# Substitutions in a nanobody against a DUF6292 family protein

The target is a DUF6292 family protein from Pseudonocardiaceae, possibly a single domain of it.

Target sequence: MDADTFDRGLRAYVTAVARALGVGEESTTVDSTVPASAYLALDGTPPAFPDRELALLWDERHGWAAAVETHSGEDLLVLGYLDPA

Starting nanobody, numbered sequentially rather than by an antibody scheme: QVQLVETGGGLVQAGGSLRLSCAASGNISNALLLGWFRQAPGKQRELVAAIIKVLGTFYADSVKGRFTISRDNTKGSVYLQMNSLKPEDTAVYYCAAYQKDSSGRWQDYWGRGTQVTVSS

Backbone model:
Amino acid sequence: MDADTFDRGLRAYVTAVARALGVGEESTTVDSTVPASAYLALDGTPPAFPDRELALLWDERHGWAAAVETHSGEDLLVLGYLDPA
Amino acid sequence: QVQLVETGGGLVQAGGSLRLSCAASGNISNALLLGWFRQAPGKQRELVAAIIKVLGTFYADSVKGRFTISRDNTKGSVYLQMNSLKPEDTAVYYCAAYQKDSSGRWQDYWGRGTQVTVSS
């Protein structure tokens, strides 16, 4: 599989997940270089994390994780990986 | 508008079990995150367990293997089964939902919390 085909497939997968979650495509970021990863920013700032925003991360080795980031997005704290549905 | 109400808290001896229940007064079937947070005195609130729509479930490392989150889609209820409780689990436990409101904006909904106290 060439790099362009892999990149297109990963973007399609992340778009499908975002749509199922009700998250807009403008909130997604995909990096198809090795190791591949993706990031979904969730809108709003939950009261439990007043200076941070909830996010969902994906990487090709571990799958999906929950994370929080600062409002400006410079620091990212991985809370843990999800058990698959 | 969604209201969440927790029940099932109380005093229990270490090694014991409790089951927390969260009843919703509105539709939470489409929540992106539906789960349980806890806050001990003097500590920050932490995510304990959550059902993430489509993707799966989250458990904090400190509770893995001991706690199980579940939901009843028919009743719109969420549960937290807590086994092998430790004094470190002592906290107020909050049910929370993160979902879009009727205007399409993301909102978080919180219960008032239920106290869990684990005696040594």
């Amino acid at each position: 599989m060439d790099a362009d085909t892999f990149d297109r497939g990963l973007r399609a997968y992340v778009t499908a997940v975002a749509r199922a979650l009700g998250v807009g495509e403008e909130s997604t970021t995909v990096d198809s270089t090795v190791p591949a990863s993706a990031y979904l920013a969730l809108d709003g700032t939950p009261p439990a994390f007043p200076d941070r925003e909830l996010a969902l991360l994906w990487d090709e080795r571990h799958g999906w994780a929950a994370a929080v980031e600062t409002h400006s997005g410079e620091d990212l704290l991985v809370l843990g990986y999800l058990d698959p549905a | 508008q969604v209201q969440l109400v927790e029940t099932g808290g109380g005093l229990v001896q270490a090694g014991g079990s409790l089951r927390l229940s969260c009843a919703a007064s509105g539709n939470i079937s489409n929540a992106l995150l539906l789960g349980w947070f806890r806050q001990a005195p003097g500590k920050q609130r932490e995510l304990v367990a959550a059902i993430i729509k489509v993707l799966g479930t989250f458990y904090a490392d400190s509770v893995k293997g001991r706690f199980t989150i579940s939901r009843d889609n028919t009743k719109g209820s969420v549960y937290l089964q807590m086994n092998s409780l430790k004094p470190e689990d002592t906290a107020v436990y909050y049910c929370a939902a993160y979902q879009k409101d009727s205007s399409g904006r993301w909102q978080d909904y919180w219960g008032r919390g239920t106290q869990v106290t684990v005696s040594s």

All structures and changes in binding described here are computed predictions, unconfirmed by measurement.

## Round 1: L55I, F58Y and Y98F

What do the conservative substitutions L55I, F58Y and Y98F do? The variant scores below the starting design, which remains the reference, the best design so far. In the reference, binder L55 lies against target V17, W64 and L82, F58 covers target L79, G80 and L82, and Y98 meets target L42 and hydrogen-bonds to the D43 backbone. The variant cannot be placed reliably, and no one change can be blamed.

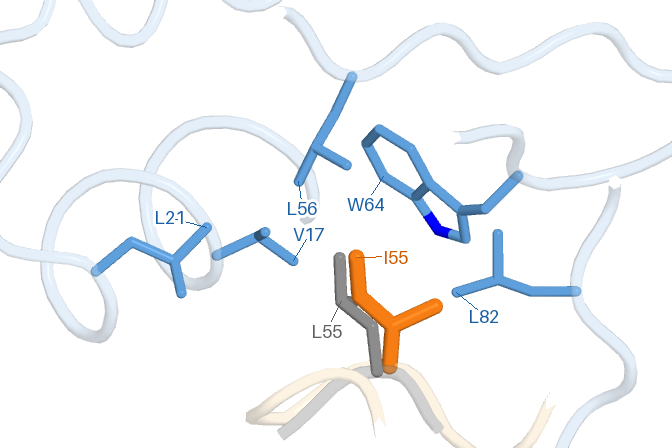
L55I near target V17, W64 and L82, with the old side chain gray, the new one orange and target residues blue. Dashes in these pictures mark polar contacts in a single prediction; a bond that most other predictions lack is treated as absent in the text.

## Round 2: T57A

How does T57A fare in CDR2? By the model, it is less likely to bind than the reference. Binder T57 forms a backbone-to-backbone hydrogen bond with target D83, which alanine could also make. The variant's placement is uncertain, and the contacts do not explain the decline.

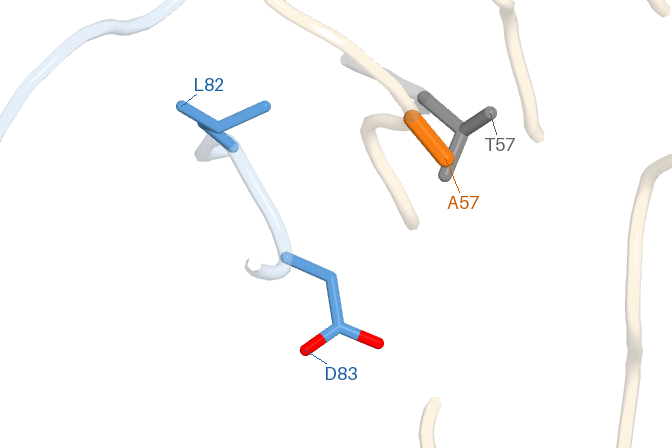
T57A beside target L82 and D83.

## Round 3: L33M, W106F and D108N

What follows from L33M, W106F and D108N? Together they score below the reference. Binder L33 only grazes target L54, while W106 rests on target G22 and D43, and D108 on P46 and P47. The substitutions shrink a ring and remove a charge in CDR3, but without a dependable predicted complex the cause stays open.

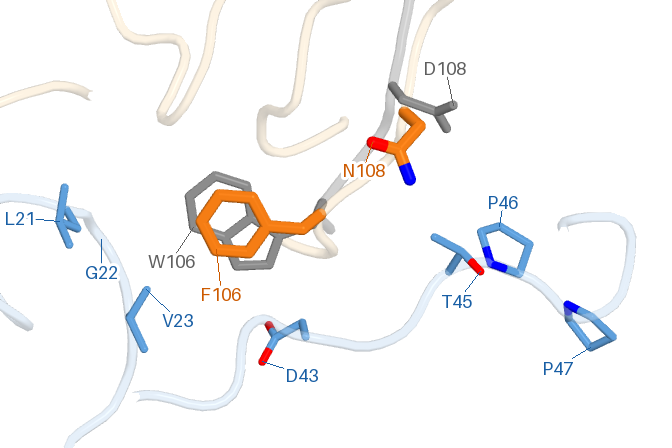
W106F and D108N near target G22, D43, P46 and P47.

## Round 4: L33Y

What about L33Y alone? It scores above the reference and takes its place. Where the binder's leucine hardly reaches target L54, tyrosine sits against it. The larger ring probably fills spare room between CDR1 and this nonpolar strand residue.

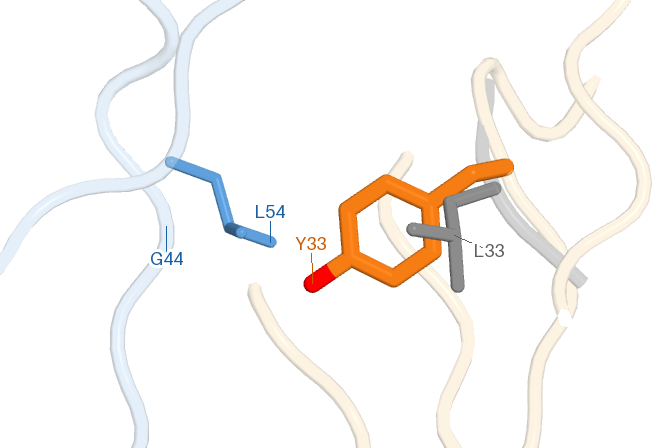
L33Y with target G44 and L54.

## Round 5: L32V, K53S and Y98L

How does the design respond to L32V, K53S and Y98L? The model makes it far less likely to bind. In the starting interface, binder L32 touches target L21 and L42, K53 leans on L21 and hydrogen-bonds to the A20 backbone, and Y98 engages L42 and D43. Each replacement is smaller and might fall short of those partners, though the variant yields no trustworthy arrangement to check.

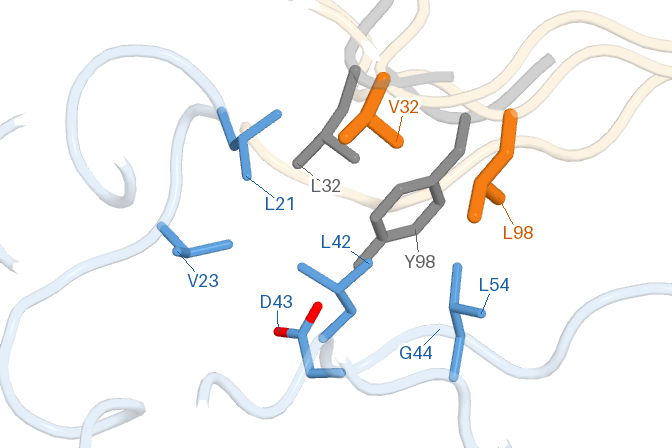
Y98L and L32V near target L21, L42 and D43.

## Round 6: Y59R

What happens with Y59R in CDR2? This variant is more likely to bind, by the model, and becomes the reference. The binder's tyrosine only brushes target D83, whereas arginine forms a salt bridge with it. A long, positive side chain appears well matched to this acidic loop residue.

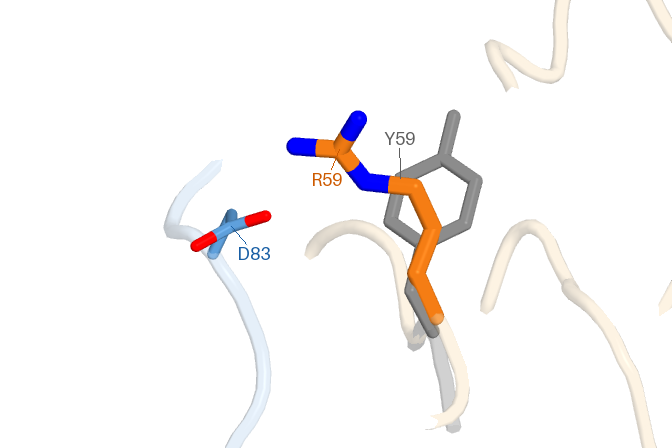
Y59R beside target D83.

## Round 7: Y33M, G56F and Y98S

Where do Y33M, G56F and Y98S lead? The combination scores above the reference, and all three are carried forward. Binder G56 merely skims target D83 to A85, but F56 settles among target V17, L56, W64 and L82, a hydrophobic pocket suited to an aromatic ring. Binder M33 keeps target L54 and adds P46 and P47. Binder S98 gives up the tyrosine's contacts with target L42 and D43, instead hydrogen-bonding to the T45 backbone and touching both prolines.

The nanobody also shifts. Its L32 trades target L21 for G44, T45 and L54, and its K53 loses the bond to target A20. With so much moving, the gain belongs to the set as a whole.

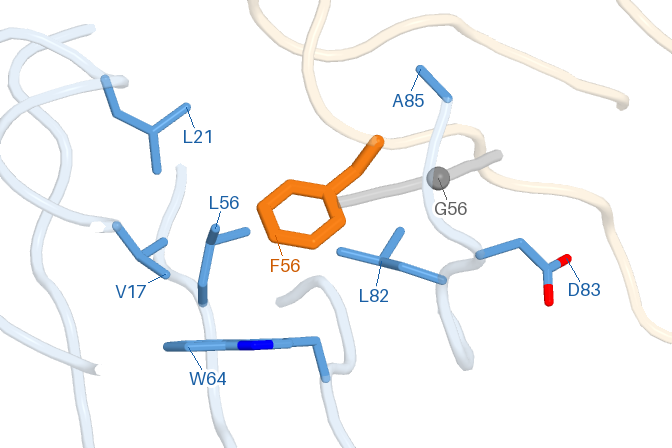
G56F among target V17, L56, W64 and L82.

## Round 8: D108L

What does D108L do in CDR3? It scores far below the reference. Binder D108 lies against target P47, and the model finds no convincing placement for the leucine variant. Although leucine might seem a natural neighbor for proline, this position may need a polar or charged tip.

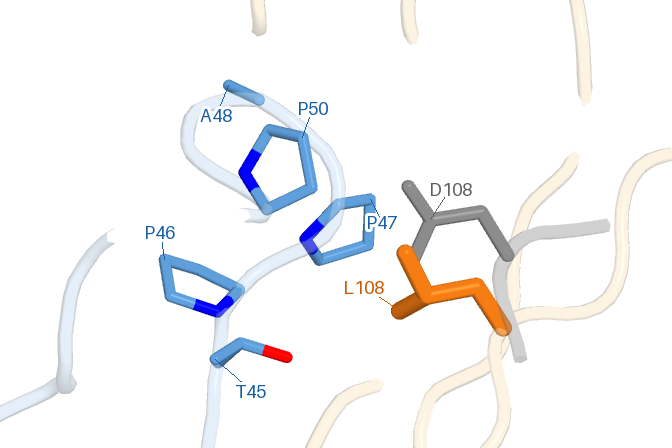
D108L near target P46, P47 and A48.

## Round 9: S98L

And S98L? By the model, binding becomes much less likely. Binder S98 hydrogen-bonds to the target's T45 backbone and fits against P46 and P47, while leucine makes only glancing contact with target P46 and L54. Binder L32 also loses target G44, T45 and L54. A bulkier side chain with no hydroxyl seems to unsettle the fit along this loop.

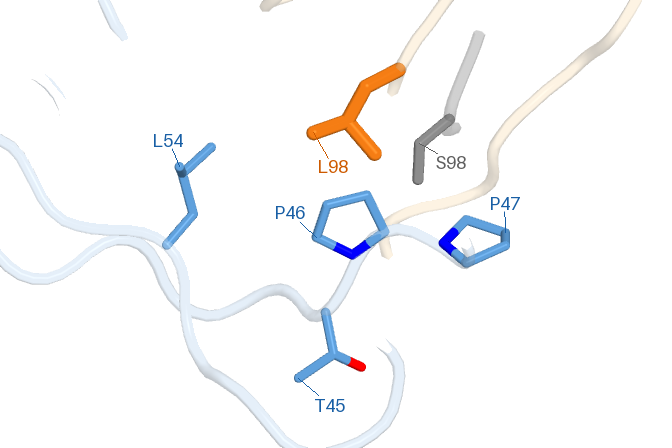
S98L with target T45, P46, P47 and L54.

## Round 10: F56I

How does F56I compare? Its score falls far below that of the reference. Binder F56 reaches target V17, L56, W64 and L82, but isoleucine touches just L21 and L82. Nearby contacts rearrange, with binder F58 picking up target L56 and binder I52 losing L82. Hydrophobicity alone appears insufficient: the pocket probably needs the ring's size and flat shape.

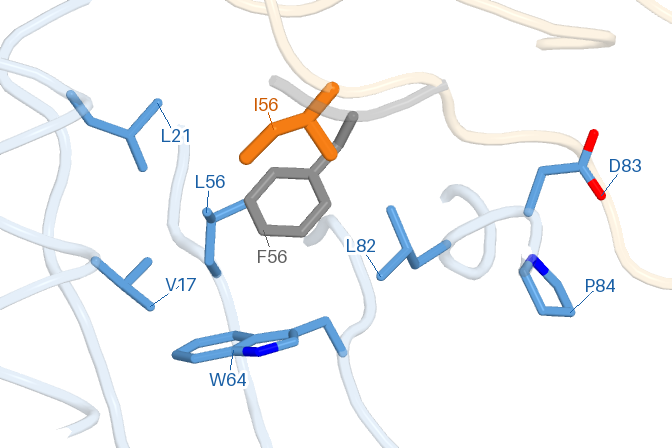
F56I near target V17, L21, L56, W64 and L82.

## Round 11: V54G, T57N and K100P

What comes of V54G, T57N and K100P? The variant scores about level with the reference, which is kept. Binder position 54 scarcely meets target A85 as either valine or glycine, and position 100 has no lasting target contact as lysine or proline. Binder N57 loses threonine's contact with target A85 but retains the backbone bond to D83. These side chains seem to contribute little here, though opposing effects could cancel.

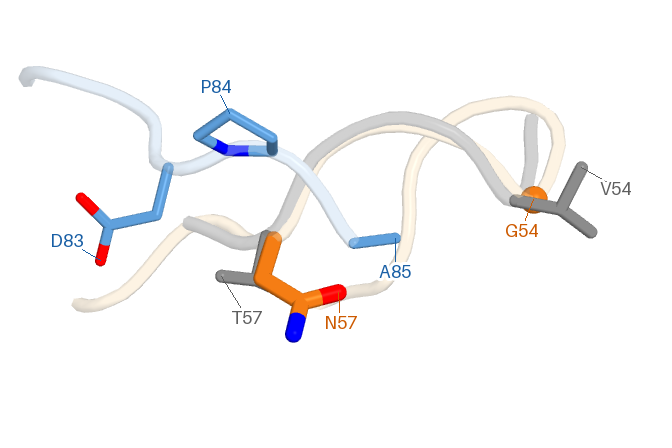
T57N and V54G beside target D83, P84 and A85.

## Round 12: S98L and W106F

What if S98L is paired with W106F? The pair is far less likely to bind than the reference, by the model. Binder F106 keeps tryptophan's contacts with target D43 and G44 and adds L42. Binder L98 touches target P46 but lacks the bond to T45, and L32 again loses target G44, T45 and L54. This resembles round 9, so S98L could account for the drop, leaving the effect of W106F unclear.

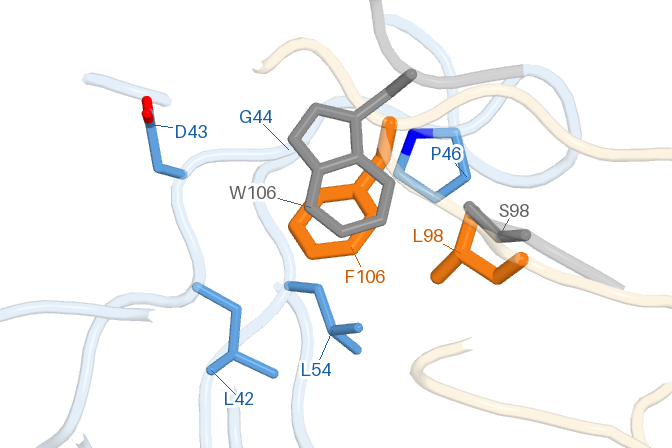
W106F and S98L near target L42, D43, G44 and P46, with the old binder laid onto the new pose.

## Round 13: T57A and D108E

How do T57A and D108E fare together? They score above the reference, and both are carried forward. Binder A57 preserves the backbone bond to target D83 and the contact with A85, which binder I51 now touches too. Binder E108 stays against target P47 and adds a hydrogen bond to the A48 backbone, plausibly through its extra reach.

Neither substitution is isolated on this background. T57A alone scores below the starting design in round 2, so its effect may depend on its surroundings, or E108 may outweigh it.

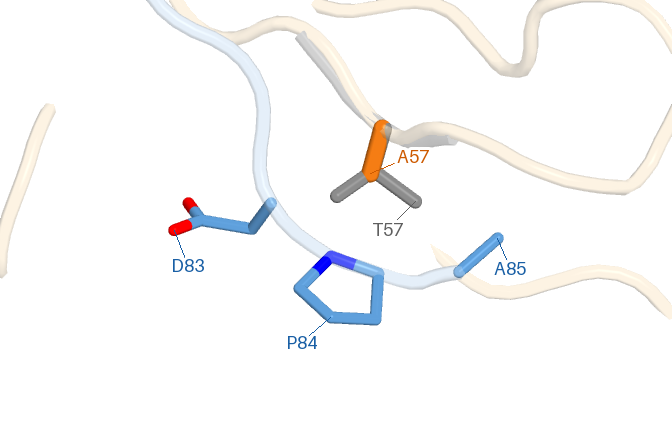
T57A with target D83, P84 and A85.

## Round 14: R59T and S98F

What is the effect of R59T with S98F? The design scores well below the reference. Binder T59 cannot replace arginine's salt bridge to target D83. Binder F98 touches target A48 instead of T45, P46 and P47, while L32 slips off target G44 to P46. New contacts, including binder M33 with target F49, apparently do not compensate, and either substitution could be responsible.

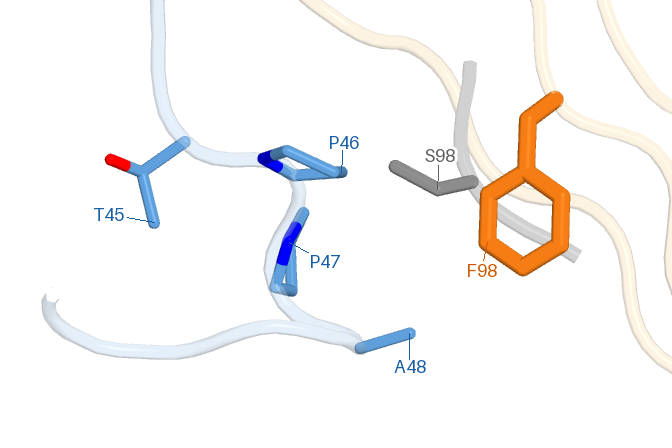
S98F near target T45, P46, P47 and A48.

## Round 15: F56R, A97R and S98D

What happens with the charged substitutions F56R, A97R and S98D? The model rates binding as far less likely. In the reference, binder F56 fills the pocket by target W64, A97 is at the fringe of target P47, and S98 bonds to the T45 backbone. No reliable complex emerges for the variant. Burying charge at these largely nonpolar sites is probably costly, but the individual effects cannot be separated.

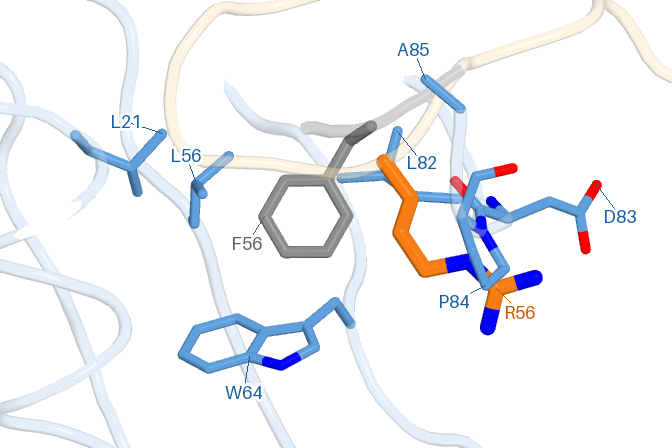
F56R near target L56, W64 and L82, with the variant laid onto the earlier design's pose.

## Round 16: I52L

How does the isomer swap I52L turn out? It scores far below the reference. Binder I52 contacts target L54 and L82, whereas leucine meets target L56 instead. The disturbance spreads to binder L32, which loses target L42, G44 and P46 and gains L21. Since the two side chains are the same size, isoleucine's branching near the backbone probably matters to the fit.

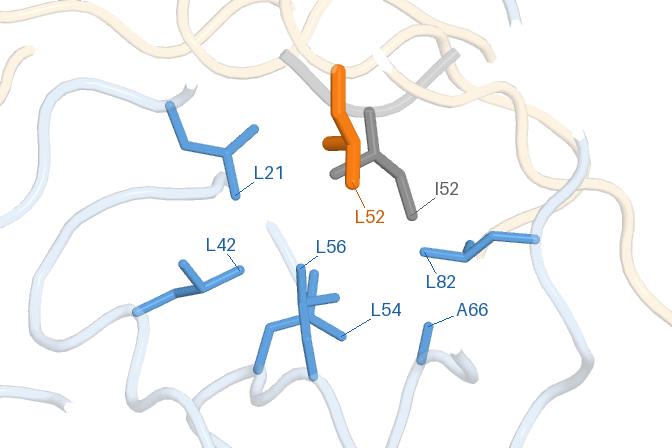
I52L among target L54, L56 and L82.

## Round 17: L32S and F58V

What do L32S and F58V do? They leave the nanobody much less likely to bind, by the model. Binder L32 spans target L42, G44, T45, P46 and L54, while serine makes only faint contact with T45 and L54. Binder V58 keeps target L82 but exchanges phenylalanine's L79 and G80 for A66 and Y81. Both substitutions remove hydrophobic bulk, a likely cost that cannot be divided between them.

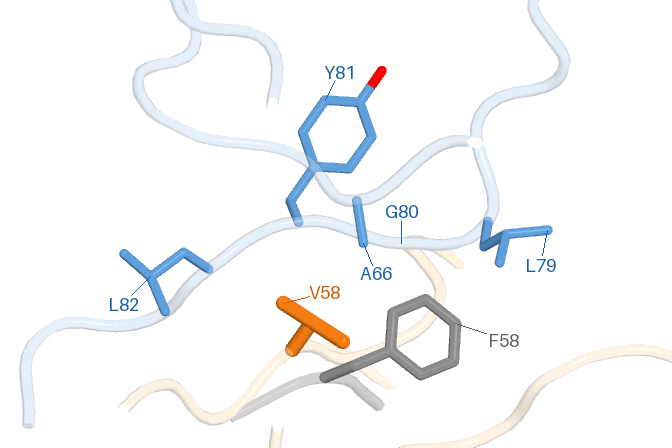
F58V with target A66, L79, G80, Y81 and L82.

## The final design and what the target favors

The best design overall comes from round 13 and carries L33M, G56F, T57A, Y59R, Y98S and D108E. It scores far above the starting nanobody, and its interface is predicted with confidence.

Final sequence: QVQLVETGGGLVQAGGSLRLSCAASGNISNALMLGWFRQAPGKQRELVAAIIKVLFAFRADSVKGRFTISRDNTKGSVYLQMNSLKPEDTAVYYCAASQKDSSGRWQEYWGRGTQVTVSS

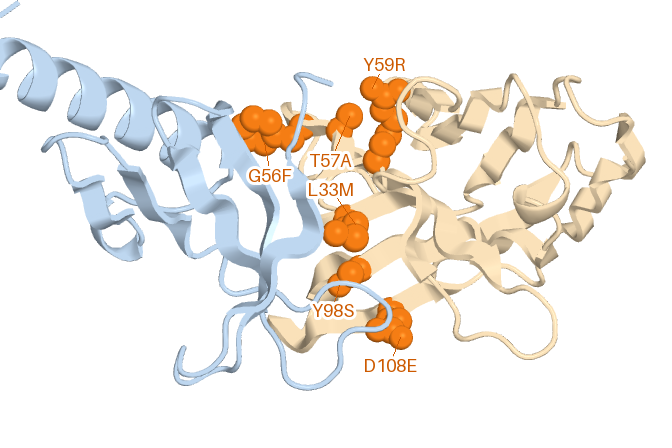
The whole final complex, with the target pale blue, the binder pale orange and side chains that differ from the start as orange spheres.

The predictions favor a closely fitted hydrophobic core in CDR2: phenylalanine at binder position 56 for the pocket of target V17, L21, L56, W64 and L82, and isoleucine at 52 against target L54 and L82. Binder L55 and F58 flank this core, though they are only varied alongside other positions. At its edge, target D83 is best served by arginine at binder position 59 and a backbone hydrogen bond from position 57.

Along the target's L42 to A48 loop, the predictions favor nonpolar side chains at binder positions 32 and 33, a small hydrogen-bonding serine at 98, and an acidic residue at 108, with glutamate reaching the A48 backbone. Binder positions 54 and 100 appear more tolerant. In this binding arrangement, the changes to avoid are bulk at 98, leucine at 52 or 108, loss of the ring at 56, and probably any shrinking of 32 or 58 or added charge in the hydrophobic pocket.